Client: The target is a DUF5753 domain-containing protein from Actinomycetes, and its site spans strands, helices and the loops between them.

Its sequence is: MFVEWRHMERTGLKKAQEAVVPRWERTRHFRIYSSKLIPGPLQTRAYITAILSALMRRRGLRDDVEEAVQVRVDKQHVIHEGDHRFAVVLEESVLRAPIGGADVMAGQLGHLLTVSALPSISLGIIPLDADRSTMWPVEGFFMFDDAEATVELVSGHLTVTQPHEIALYAGAFAELAALAMYGKAARALITKAIQAVDG

The starting minibinder, 85 residues long, is: SKFEGLSPAEREWNTLFGEMKGMEAYVLYKDDNPELTVEQALIKFLLENDLDESVVVPMIQLVAKFNPSVTADEALALYRRLAAQ

Consultant: The binder meets that site with its first and third helices. Every structure and binding outcome here is a prediction, with no measured affinity behind it.

Client: The first step changes binder glutamate 12 to valine, in the first helix. Glu12 forms a salt bridge with target Arg31.

Consultant: That is a predicted loss against the start. Val12 makes no lasting contact, and the missing charge pair is the likely cost.

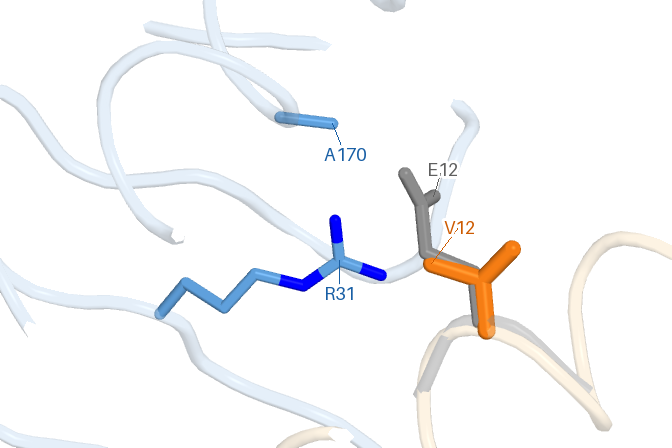
Glutamate 12 to valine, with the old side chain gray, the new one orange, and target Arg31 and Ala170 blue. Each close-up shows one of several predicted models, with close polar atoms joined by dashes; the text goes by what most predictions agree on, which may be fewer bonds.

Client: What about leucine 16 to tryptophan? Leu16, a turn along the same helix, rests against target Arg31 and Phe173.

Consultant: It is predicted to weaken binding greatly. No reliable bound arrangement emerges, perhaps because the large ring cannot fit where leucine sits.

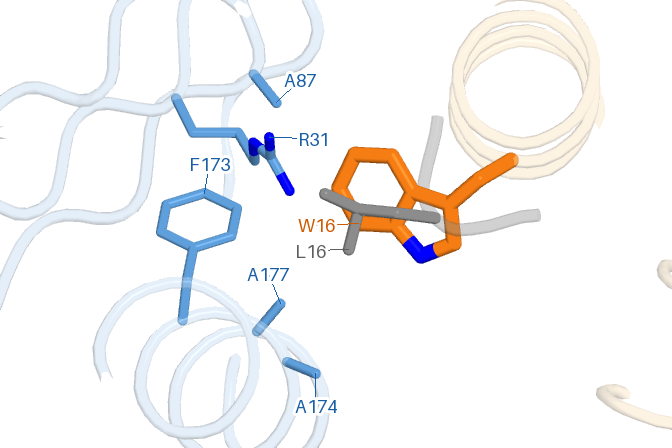
Leucine 16 to tryptophan, near target Arg31 and Phe173.

Client: And aspartate 31 to tryptophan, farther along that helix? Asp31 lies against target Lys184 and forms a salt bridge with it.

Consultant: The mutation is predicted to be neutral, so the start remains the running best. Trp31 still touches Lys184, while binder Glu24 reaches target Gly183 and binder Phe66 reaches target Leu179. The bridge seems dispensable.

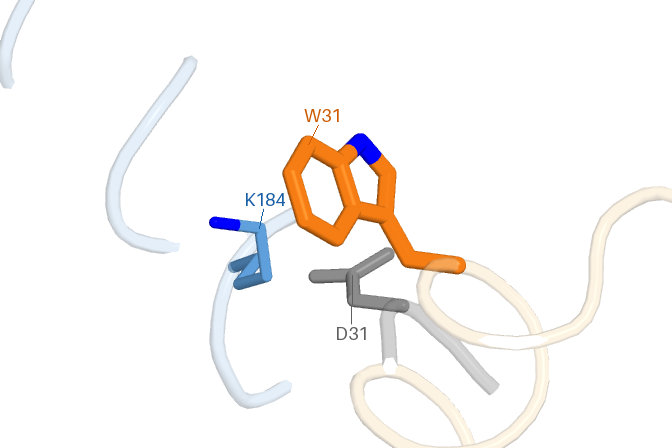
Aspartate 31 to tryptophan, beside target Lys184.

Client: Next is phenylalanine 17 to tryptophan. Phe17, in the first helix, sits on the target's strands, at Arg85, Ala87 and Ser122.

Consultant: A large predicted gain makes this the running best. Trp17 keeps those partners and adds target Phe86 and Ile121, although binder Trp13 slips off target Phe30. The broader ring probably covers the strands more fully.

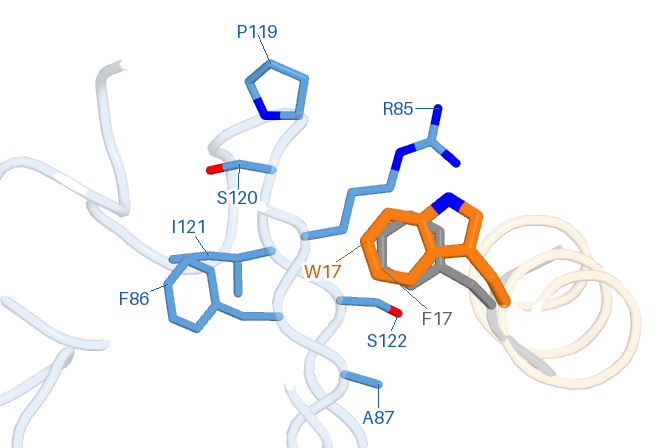
Phenylalanine 17 to tryptophan, with target Arg85, Phe86, Ala87, Ile121 and Ser122.

Client: With Trp17 kept, how does tryptophan 13 to phenylalanine fare? Trp13, one helical turn earlier, touches target His29, Arg31, Arg85 and Ala87.

Consultant: That design is less likely to bind, by the model. Phe13 has the same partners, binder Asn14 gains a hydrogen bond to target Arg85, and Trp17 reaches target Ser120. These contacts don't explain the loss, though a smaller ring may bury less surface.

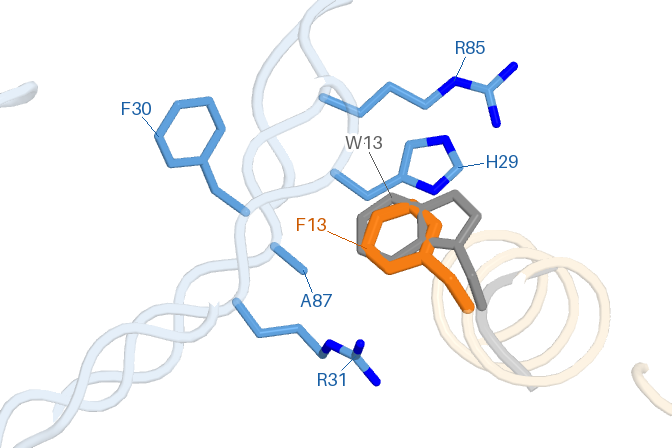
Tryptophan 13 to phenylalanine, among target His29, Arg31, Arg85 and Ala87.

Client: What of tryptophan 17 to histidine? Trp17 covers target Arg85, Phe86, Ala87, Ile121 and Ser122.

Consultant: It is predicted to be strongly deleterious. The binder cannot be placed with confidence, and I suspect the smaller, more polar ring covers this patch poorly.

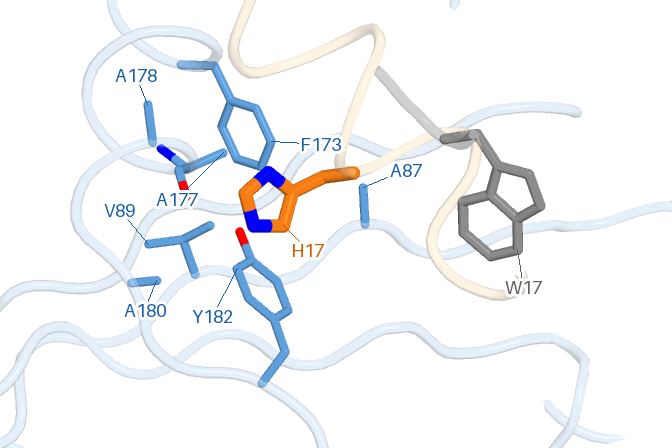
Tryptophan 17 to histidine, overlaid on the earlier design's pose, with target Ala87, Phe173 and Tyr182.

Client: Then comes leucine 28 to aspartate, also in the first helix. Leu28 has no stable contact with the target.

Consultant: This is predicted to strengthen binding, and Asp28 joins Trp17 in the running best. It forms a salt bridge with target Arg187 and a hydrogen bond to the backbone of target Lys184, while Trp17 picks up target Ser120. These apparently outweigh the contacts that binder Val27, Leu62 and Lys65 lose with target Lys184, Tyr182 and Ala178, respectively.

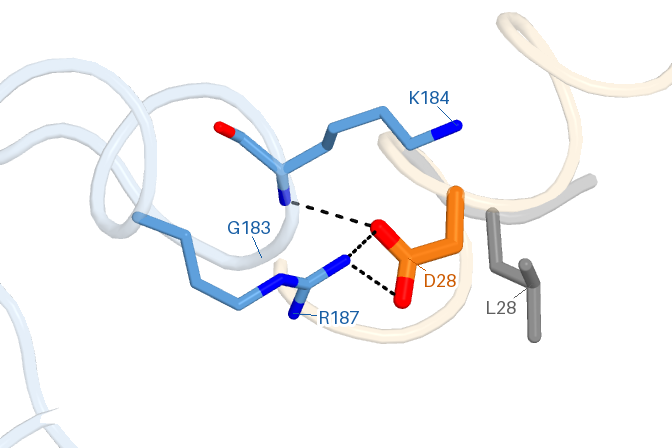
Leucine 28 to aspartate, near target Gly183, Lys184 and Arg187.

Client: How about methionine 20 to isoleucine? Met20, midway along the first helix, lies among target Ala87, Ser122, Ala177 and Tyr182.

Consultant: The predicted loss is large. Ile20 keeps the other partners but misses Ala177, suggesting that a shorter, branched side chain cannot span the gap from the target's strands to its helix.

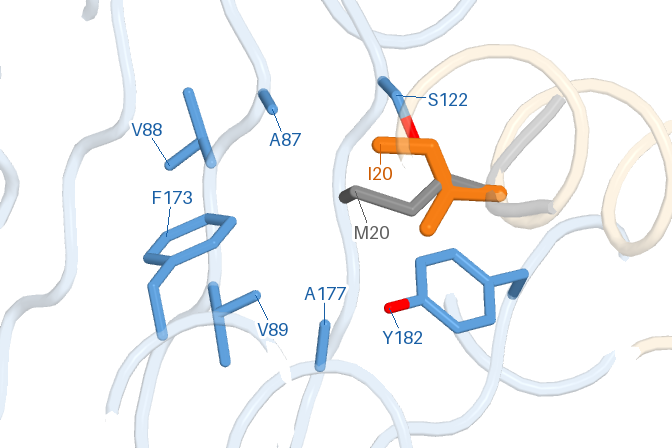
Methionine 20 to isoleucine, with target Ala87, Ser122, Ala177 and Tyr182.

Client: And glutamate 24 to tryptophan, a turn farther on? Glu24 hydrogen-bonds to target Ser122 and the Leu123 backbone, and lies against Ser122, Tyr182 and Gly183.

Consultant: Binding is predicted to weaken sharply. Trp24 retains only Tyr182 and Gly183, and binder Glu12 loses its bridge to target Arg31. The bulky ring may shift the whole helix.

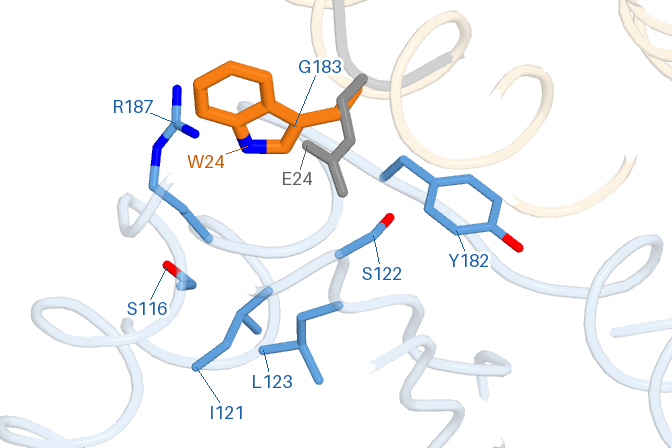
Glutamate 24 to tryptophan, near target Ser122, Leu123, Tyr182 and Gly183.

Client: What happens with aspartate 31 to alanine? Asp31 still pairs with target Lys184.

Consultant: Essentially no change is predicted, and the running best stands. Ala31 touches Lys184 without the salt bridge. As with tryptophan here, losing the charge appears to cost little.

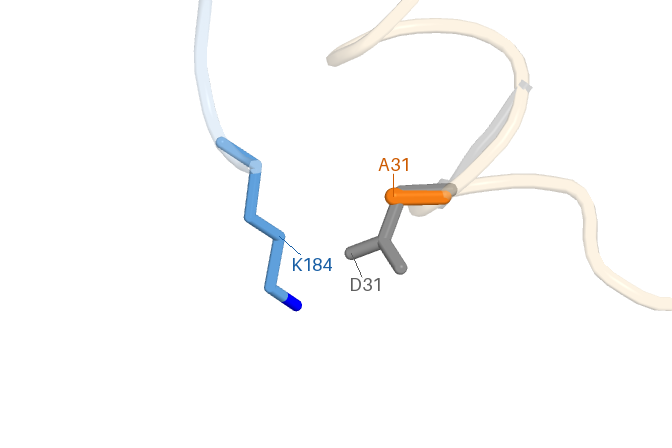
Aspartate 31 to alanine, beside target Lys184.

Client: Now take glutamate 24 to serine. Glu24 has those hydrogen bonds to target Ser122 and Leu123.

Consultant: This step is predicted to be neutral, so Glu24 stays. Ser24 instead bonds to the backbone of target Gly183. A small polar residue can apparently compensate, which points to bulk as tryptophan's likely problem.

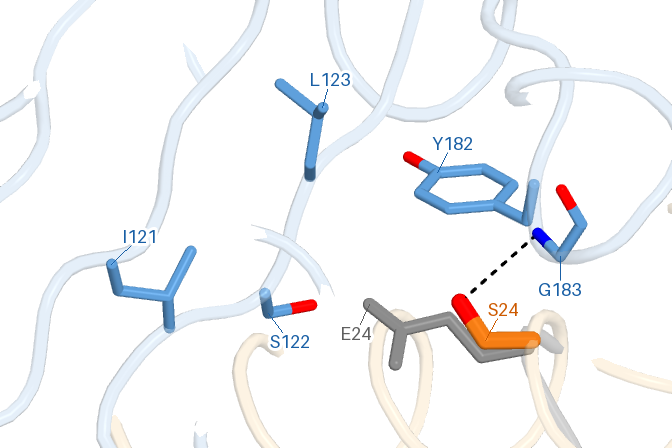
Glutamate 24 to serine, with target Ser122, Leu123 and Gly183.

Client: What about tryptophan 17 to lysine? Trp17 now spans target Arg85 to Ala87 and Ser120 to Ser122.

Consultant: By the model, the variant is far less likely to bind. How it would sit on the target is unclear. Lysine lacks a flat ring, and its charge may be repelled by Arg85.

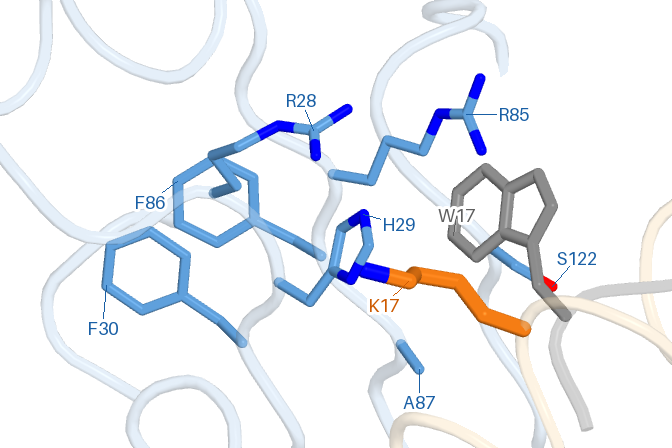
Tryptophan 17 to lysine, overlaid on the earlier design's pose, with target Arg85, Phe86, Ala87 and Ser122.

Client: In the binder's third helix, there is leucine 62 to lysine. Leu62 touches target Ala178.

Consultant: The prediction is about level, and Leu62 is retained. Lys62 keeps that contact and hydrogen-bonds to the backbones of target Ala178 and Ala180. Meanwhile binder Trp13 loses a hydrogen bond to target His29, and Trp17 leaves target Ser120, so the effects may cancel.

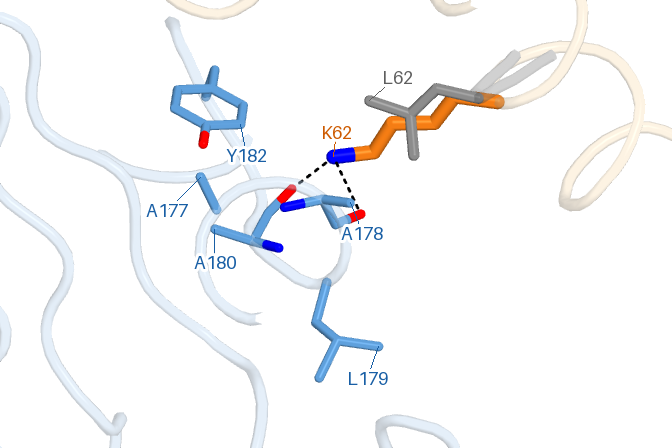
Leucine 62 to lysine, near target Ala178 and Ala180.

Client: How does leucine 16 to tryptophan do with Trp17 and Asp28 present? Leu16 still meets target Arg31 and Phe173.

Consultant: Again it brings a large predicted loss. The complex is once more uncertain, which suggests a size limit that the other mutations don't relieve.

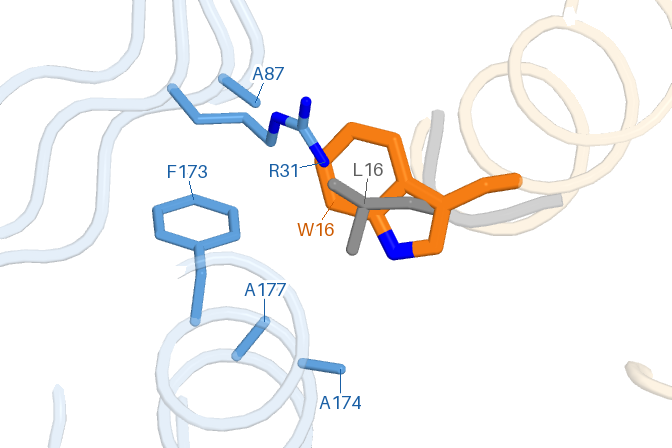
Leucine 16 to tryptophan, with target Arg31, Ala87 and Phe173.

Client: And tryptophan 13 to leucine? In the running best, Trp13 hydrogen-bonds to target His29 and lies across it, Phe30, Arg31, Arg85 and Ala87.

Consultant: That is predicted to be highly deleterious. Leu13 holds only His29 and Arg31, and binder Glu12 loses its salt bridge, although binder Asn14 gains a hydrogen bond to target Arg85. Taken with the milder loss for phenylalanine, this suggests that broad aromatic surface matters here.

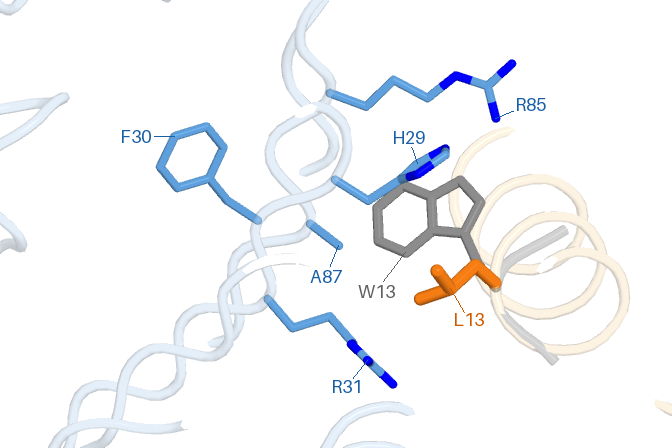
Tryptophan 13 to leucine, among target His29, Phe30, Arg31, Arg85 and Ala87.

Client: Next is methionine 20 to alanine. Met20 contacts target Ala87, Ser122, Ala177 and Tyr182.

Consultant: The result is a large predicted loss. The model finds no convincing complex, plausibly because a methyl group leaves methionine's space mostly empty.

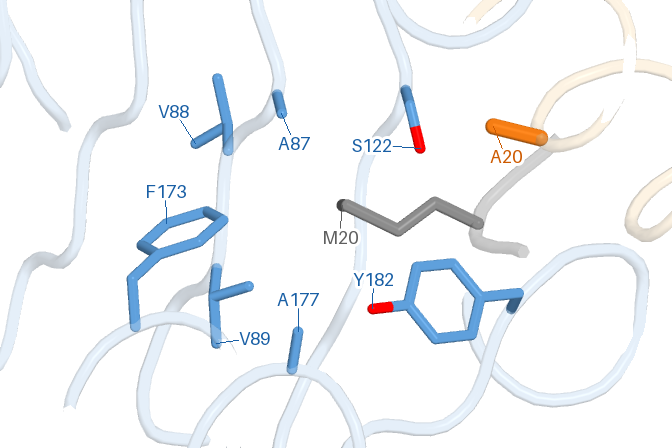
Methionine 20 to alanine, with target Ala87, Ser122, Ala177 and Tyr182.

Client: What follows from aspartate 28 to threonine? Asp28 engages target Arg187 and the Lys184 backbone.

Consultant: It is predicted to weaken binding. Thr28 has no persistent partner. Binder Leu62, Lys65 and Phe66 gain contacts with target Tyr182, Ala178 and Ala180, respectively, but these seemingly cannot replace the carboxylate's interactions.

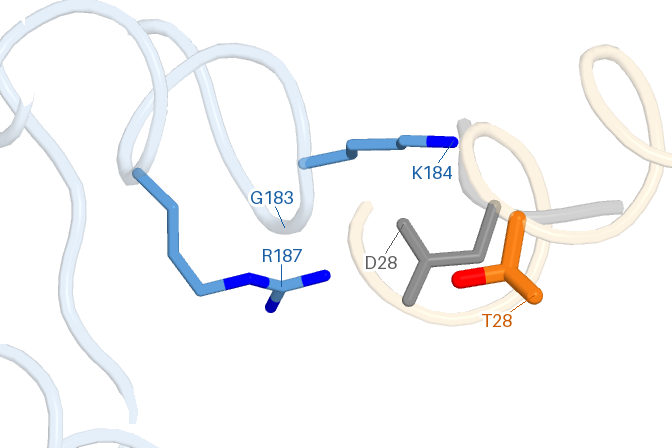
Aspartate 28 to threonine, near target Lys184 and Arg187.

Client: What about glutamate 19 to phenylalanine? Glu19, in the first helix, makes no consistent contact with the target.

Consultant: The mutation is predicted to be beneficial and enters the running best. Phe19 settles against target Ala177, Ala178 and Tyr182, probably burying a nonpolar patch that glutamate suits poorly. Binder Leu62 adds target Leu179 and Tyr182, and binder Phe66 adds target Pro127, while Trp17 gives up target Ser120.

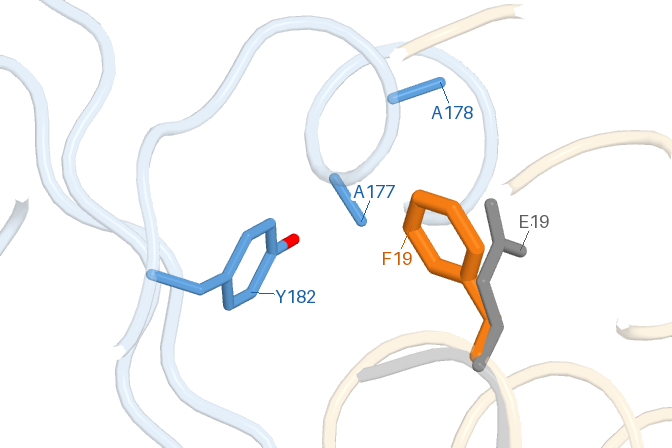
Glutamate 19 to phenylalanine, with target Ala177, Ala178 and Tyr182.

Client: Which design ranks best overall?

Consultant: The one carrying Trp17, Phe19 and Asp28, a large predicted gain over the start, with a confidently modelled interface.

Its sequence is: SKFEGLSPAEREWNTLWGFMKGMEAYVDYKDDNPELTVEQALIKFLLENDLDESVVVPMIQLVAKFNPSVTADEALALYRRLAAQ

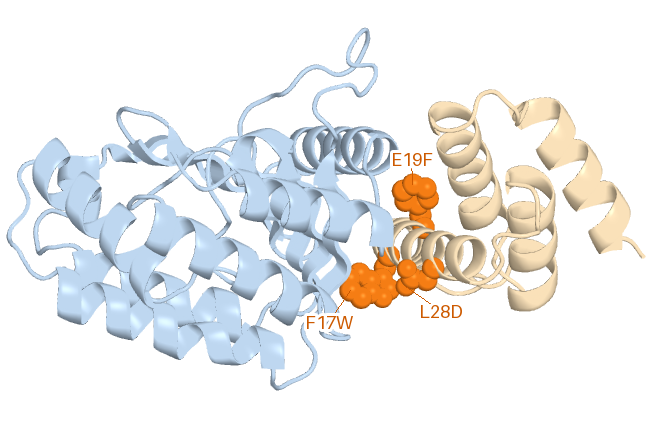
The final complex, with the target pale blue, the binder pale orange, and binder Trp17, Phe19 and Asp28 as orange spheres.

Client: So what does this target want from a binder?

Consultant: The predictions favor a first helix with broad aromatics, Trp13 and Trp17, over the target's strands, a long, flexible Met20, and Phe19 against the nonpolar patch by target Ala177. They also favor acidic Glu12 and Asp28 opposite target Arg31 and Arg187. Binder position 31 looks tolerant, while 24 accepts serine and 62 accepts lysine. The predictions disfavor tryptophan's bulk at 16 or 24, smaller or shorter side chains at 13, 17 or 20, and removing the charge at 12 or 28.